Antibody Fv variants against Pyrococcus furiosus ribonuclease P protein component 4

The antibody covered a strand surface rich in arginine and lysine, the adjoining loops and parts of the flanking helices of ribonuclease P protein component 4 from Pyrococcus furiosus. All structures and binding changes were computed, and none was checked by measurement.

Target sequence: MAKYNEKKEKKRIAKERIDILFSLAERVFPYSPELAKRYVELALLVQQKAKVKIPRKWKRRYCKKCHAFLVPGINARVRLRQKRMPHIVVKCLECGHIMRYPYIKEIKKRRKEKMEY

Starting Fv: VH: EVQLVQSGAEVKKPGASVKVSCKASGYTSTRYFIHWVRQAPGQGLEWIGGISSVSGYPKYRQKFQGRVTMTADTSTSTVYMELSSLRSEDTAVYYCARVPYDEEYGVVLMYFEVWGQGTLVTVSS VL: DVQVTQSPSSLSASVGDRVTITCRSSQSLTDSDGDNDLSWYLHKPGKAPQLLIYEGSNRASGVPDRFSGSGSGTDFTLTISSLQPEDFATYYCMQSFKPPLTFGQGTKVEIK

Binder residues are marked HC (heavy chain) or LC (light chain), and unmarked residues belong to the target. Numbering is sequential along each chain. Each variant was built on the parent sequence, meaning the best design up to that point.

With LC p.Lys98Leu, predicted binding deteriorated relative to the parent sequence. In CDR-L3, the lysine had only grazed Leu93 and Glu94, whereas leucine rested against Leu93 and Cys95. HC Arg31 gained contacts with the target's tail, but packing against Arg79, Lys91 and Tyr103 was lost elsewhere, which may have outweighed the gains. The mutation was not kept.

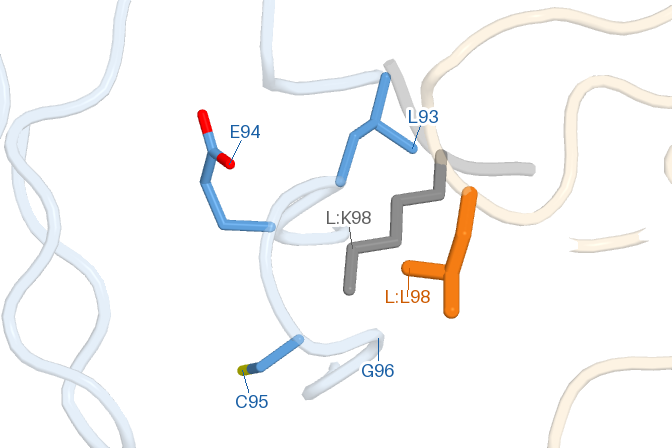
LC p.Lys98Leu beside Leu93, Glu94 and Cys95, with the old side chain gray, the new one orange and target residues blue. These views use one predicted model apiece and draw its polar contacts as dashes; a bond that most other predictions lack is treated as absent in the text.

The HC p.Gly50Tyr + HC p.Tyr105Asp variant's predicted engagement with the target faded sharply. HC Gly50 in CDR-H2 had lain just within reach of Ile74, while HC Tyr105 in CDR-H3 had packed against Leu80 and Tyr103 and hydrogen-bonded to the latter. The variant could not be placed reliably on the target. Crowding at the former glycine or a charge beside nonpolar Leu80 could have been responsible, and the pair was dropped.

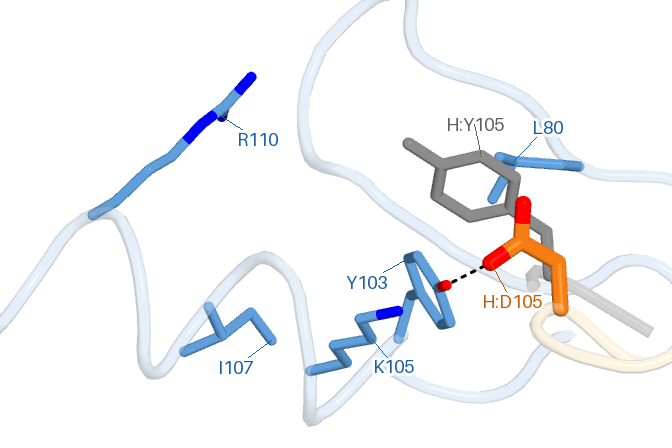
HC p.Tyr105Asp with Leu80, Tyr103, Ile107 and Arg110.

For LC p.Asp33Glu + LC p.Phe97Asp, the computed call was unchanged binding. The longer glutamate in CDR-L1 kept the salt bridges to Arg81 and Arg100 and the contact with Ile98, and also reached Val89. In CDR-L3, aspartate formed a salt bridge with Lys91, which phenylalanine had hardly touched. The cost of stripping water from those charges may have cancelled the benefit. The parent sequence stood.

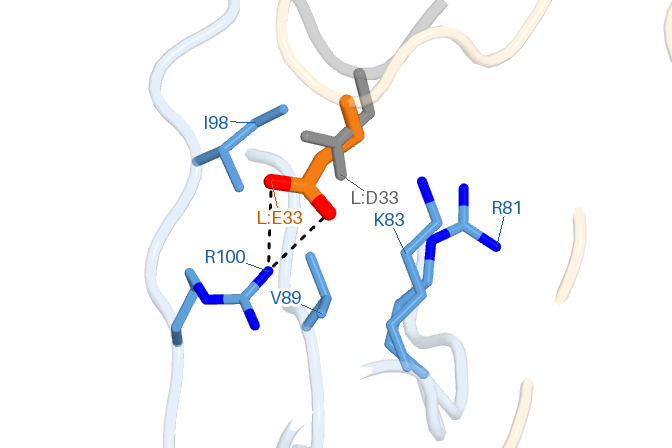
LC p.Asp33Glu among Arg81, Val89, Ile98 and Arg100.

The predicted verdict on HC p.Tyr105Thr was unchanged binding. Threonine still touched Tyr103 but gave up the hydrogen bond and the Leu80 contact. Neighbouring HC Glu103 and HC Glu104 gained backbone hydrogen bonds to Arg110, suggesting that CDR-H3 could compensate for the missing ring. Tyrosine was retained.

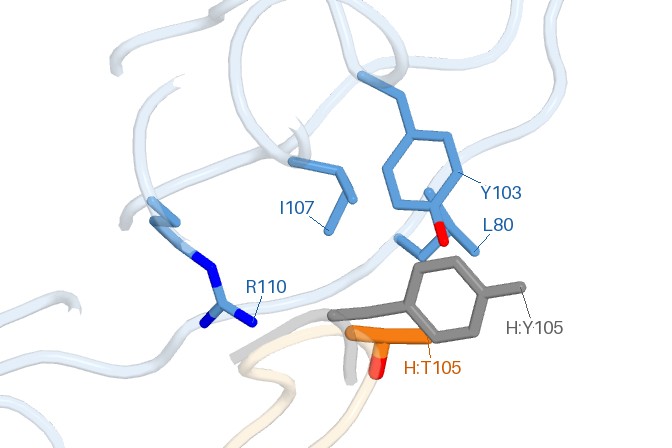
HC p.Tyr105Thr near Leu80, Tyr103 and Arg110.

With HC p.Val54Leu + HC p.Pro58Met in place, modelled binding was weaker than for the parent sequence. In CDR-H2, leucine reached Met115 where valine had lacked a steady partner, and methionine met Pro30 as proline had. Among other shifts, HC Lys59 lost its packing against Ile74. The larger side chains may have unsettled the loop, though neither could be blamed alone. Both were discarded.

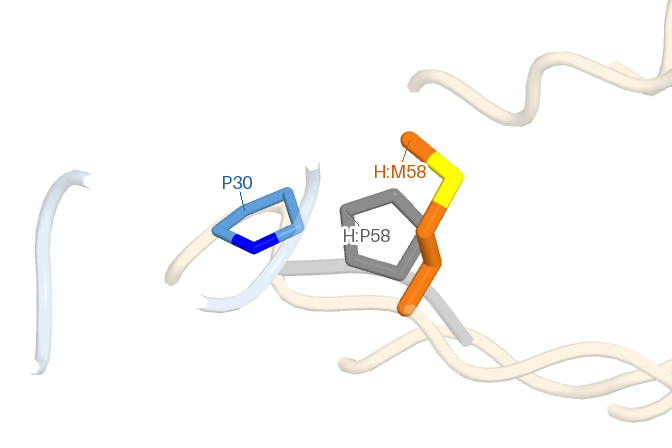
HC p.Pro58Met next to Pro30.

With HC p.Arg31Lys + HC p.Met110Phe, predicted binding persisted unchanged. Neither basic side chain at the CDR-H1 position made a steady contact. In CDR-H3, phenylalanine kept methionine's contacts with Gly73, Arg77 and Leu93 and added Ile74 and Ala76. The contacts did not explain why this broader coverage brought no gain, and the pair was set aside.

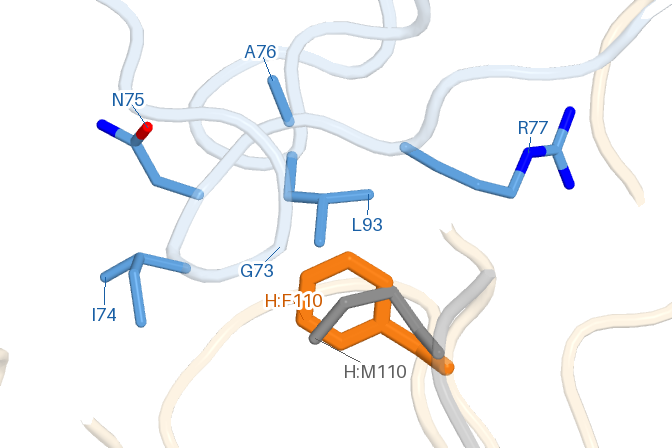
HC p.Met110Phe with Gly73, Ile74, Ala76, Arg77 and Leu93.

The HC p.Phe33Tyr + LC p.Pro99Leu variant's engagement was predicted to intensify. Tyrosine in CDR-H1 kept the ring against Pro72 and Gly73 and extended to Ile74. Leucine in CDR-L3 retained the Leu93 contact, added Asn75 and formed a backbone-to-backbone hydrogen bond with Leu93. Proline lacks an amide hydrogen, so replacing it plausibly allowed that bond, although the gain could not be assigned to either mutation. Both entered the parent sequence.

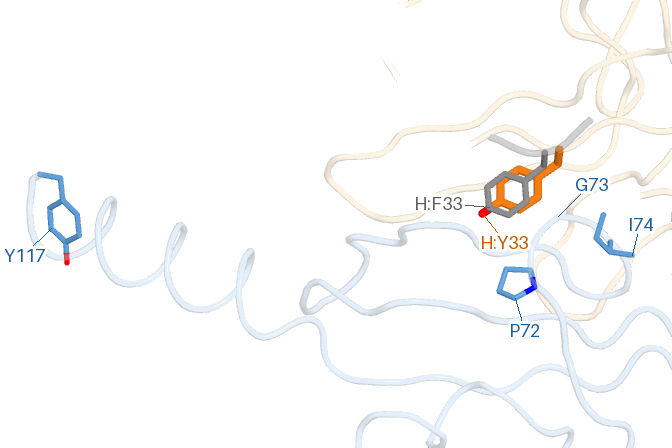
HC p.Phe33Tyr beside Pro72, Gly73 and Ile74.

For HC p.Pro58Arg, the computed call was no change from the new parent sequence. Arginine lay against Pro30, like proline, and found no salt-bridge partner. Elsewhere, HC Tyr105 exchanged its Tyr103 packing for contacts with Arg110 and Arg111. The added charge apparently offered little at this uncharged spot and was not carried forward.

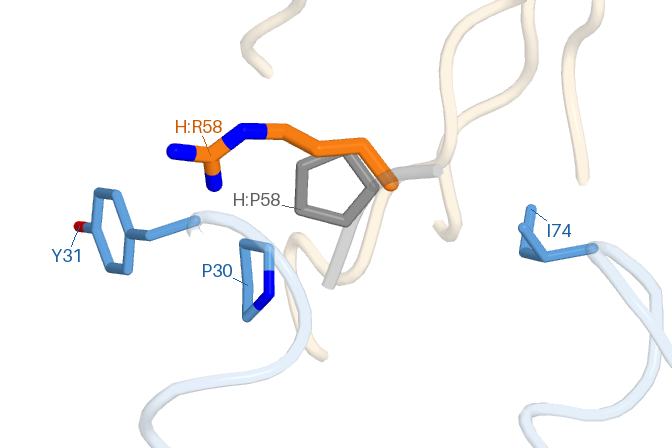
HC p.Pro58Arg near Pro30, Tyr31 and Ile74.

The modelled verdict on HC p.Pro58Ala + LC p.Asp33Glu was unchanged binding. Alanine only brushed Phe29, Pro30 and Ile74, giving up proline's firmer contact with Pro30. Glutamate preserved the Arg81 and Arg100 salt bridges and added packing against Val89 and Ile98. The effects may have been small or offsetting, and neither mutation was adopted.

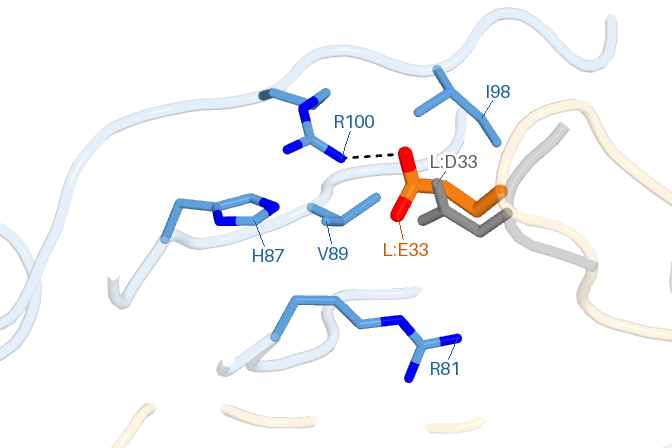
LC p.Asp33Glu with Arg81, Val89, Ile98 and Arg100.

With LC p.Lys98Leu in the current parent sequence, predicted binding was slightly stronger. Both lysine and leucine packed against Cys95, but the LC Phe97 backbone gained a hydrogen bond to Lys91 as LC Asp31 lost its salt bridge to that residue. The same mutation had been unfavorable in the starting design, so the adjacent LC Leu99 may have changed how the loop accommodated it. This time it was kept.

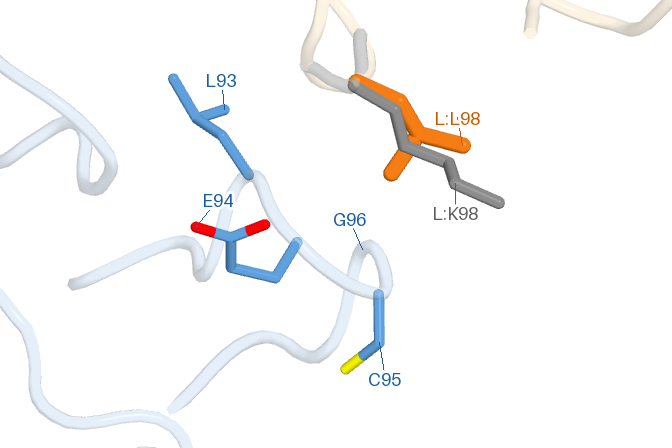
LC p.Lys98Leu alongside Leu93, Glu94, Cys95 and Gly96.

With HC p.Leu109Trp + LC p.Asp35Thr, computed binding stayed level. Tryptophan in CDR-H3 retained leucine's contact with Arg79 but not Arg77. Threonine in CDR-L1 traded salt bridges to Arg79 and Arg81 for packing and a hydrogen bond with Arg77, and LC Asp33 also lost its salt bridges. These charge pairs therefore seemed replaceable, at least in this combination. The parent sequence was retained.

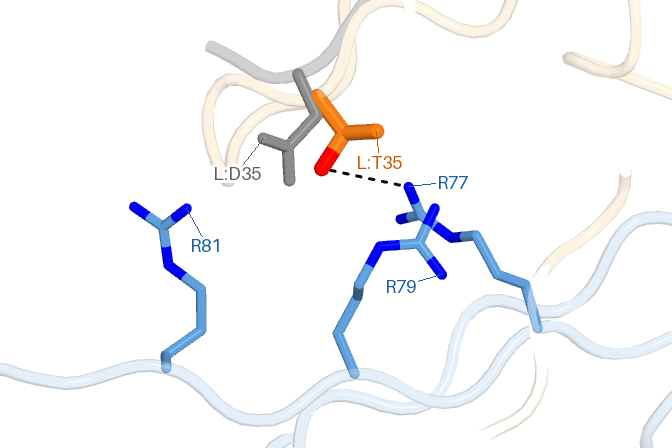
LC p.Asp35Thr facing Arg77, Arg79 and Arg81.

The LC p.Asp33Glu variant's engagement was expected to remain steady. Glutamate again bridged to Arg81 and Arg100 and added Val89 and Ile98, while HC Tyr105 and HC Val107 lost touch with Leu80. As in the paired variants, the longer acid showed no net advantage, so aspartate stayed.

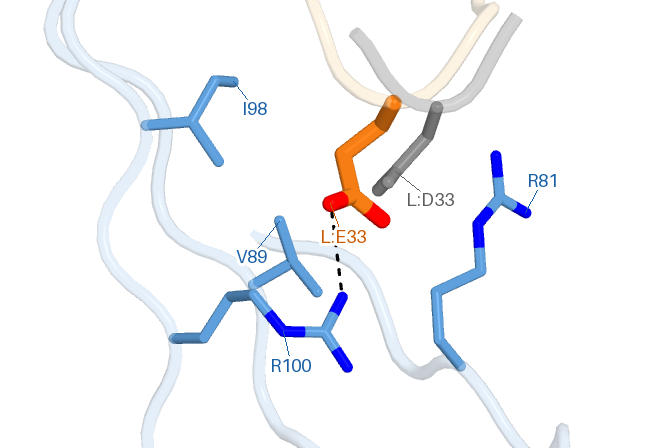
LC p.Asp33Glu near Arg81, Val89, Ile98 and Arg100.

For HC p.Tyr105Met, the predicted call was unchanged binding. Methionine covered Leu80 and Tyr103 as tyrosine had. Together with the threonine result, this suggested that the site did not require an aromatic ring. The mutation was not taken forward.

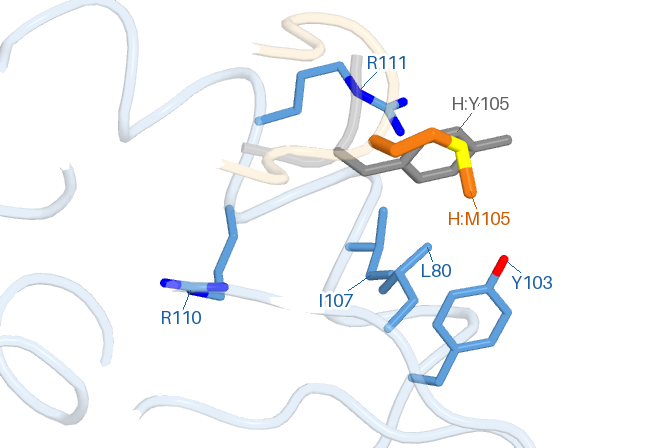
HC p.Tyr105Met beside Leu80, Tyr103 and Ile107.

The computed verdict on HC p.Tyr57Leu + HC p.Pro58Ala was improved binding. Leucine in CDR-H2 kept tyrosine's contacts with Glu26 and Pro30 and also reached Val71, while alanine eased away from Pro30. A branched aliphatic side chain may have fitted better beside nonpolar Val71, perhaps helped by removing the rigid proline. Alanine had appeared earlier in a neutral pair, but leucine was never tested alone, so credit remained shared. Both joined the parent sequence.

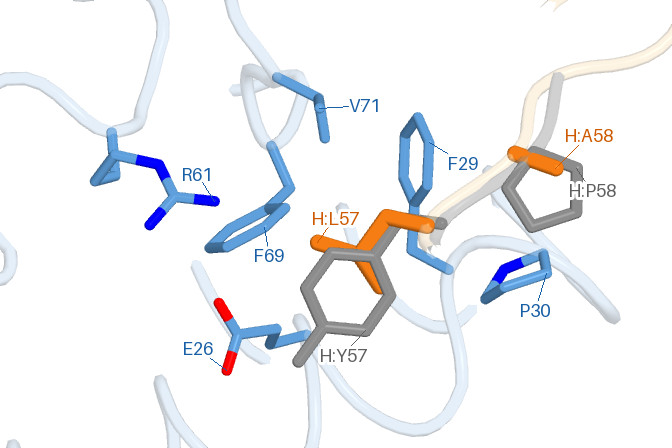
HC p.Tyr57Leu + HC p.Pro58Ala with Glu26, Phe29, Pro30 and Val71.

With LC p.Glu55Lys in place, predicted binding was about the same as for the parent sequence. The CDR-L2 salt bridge to Arg79 gave way to a close approach of positive charges. LC Asp31 gained a salt bridge to Arg79, which may have softened the penalty. Glutamate was retained.

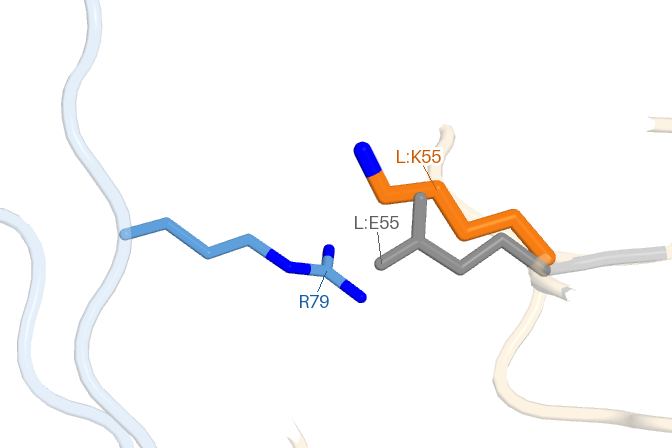
LC p.Glu55Lys next to Arg79.

The best design overall carried HC p.Phe33Tyr + HC p.Tyr57Leu + HC p.Pro58Ala + LC p.Lys98Leu + LC p.Pro99Leu. It was predicted to bind far better than the start, with a confidently modelled interface.

Final Fv: VH: EVQLVQSGAEVKKPGASVKVSCKASGYTSTRYYIHWVRQAPGQGLEWIGGISSVSGLAKYRQKFQGRVTMTADTSTSTVYMELSSLRSEDTAVYYCARVPYDEEYGVVLMYFEVWGQGTLVTVSS VL: DVQVTQSPSSLSASVGDRVTITCRSSQSLTDSDGDNDLSWYLHKPGKAPQLLIYEGSNRASGVPDRFSGSGSGTDFTLTISSLQPEDFATYYCMQSFLLPLTFGQGTKVEIK

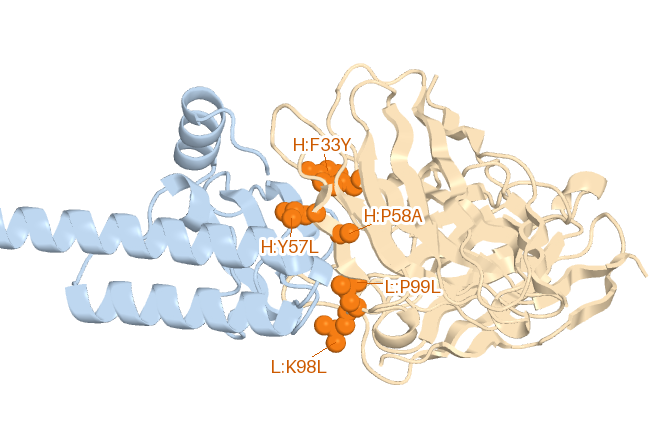
The final complex, with the target pale blue, the binder pale orange and side chains that differ from the start as orange spheres.

The predictions favored uncharged side chains fitted to the target's loops and the nearby helix: HC Tyr33 over Pro72 to Ile74, HC Leu57 against Pro30 and Val71 with a small HC Ala58 beside it, and LC Leu99 against Asn75 and Leu93 with its backbone free to hydrogen-bond. LC Leu98 was favored only once HC Tyr33 and LC Leu99 were present.

Along the strands, the favored design kept a nonpolar stretch from HC Val107 to HC Met110, with the HC Val108 backbone bonded to Val78. Acidic LC Asp31, LC Asp33, LC Asp35, LC Asp37 and LC Glu55 faced the basic patch of Arg77, Arg79, Arg81, Lys91 and Arg100, although some individual salt bridges appeared dispensable. HC position 105 accepted tyrosine, threonine or methionine. The predictions argued against combining a bulky HC residue 50 with an acidic HC residue 105, and against enlarging HC residues 54 and 58 together. Variants with larger aromatics at HC position 109 or 110, or a longer acid at LC position 33, offered no predicted advantage.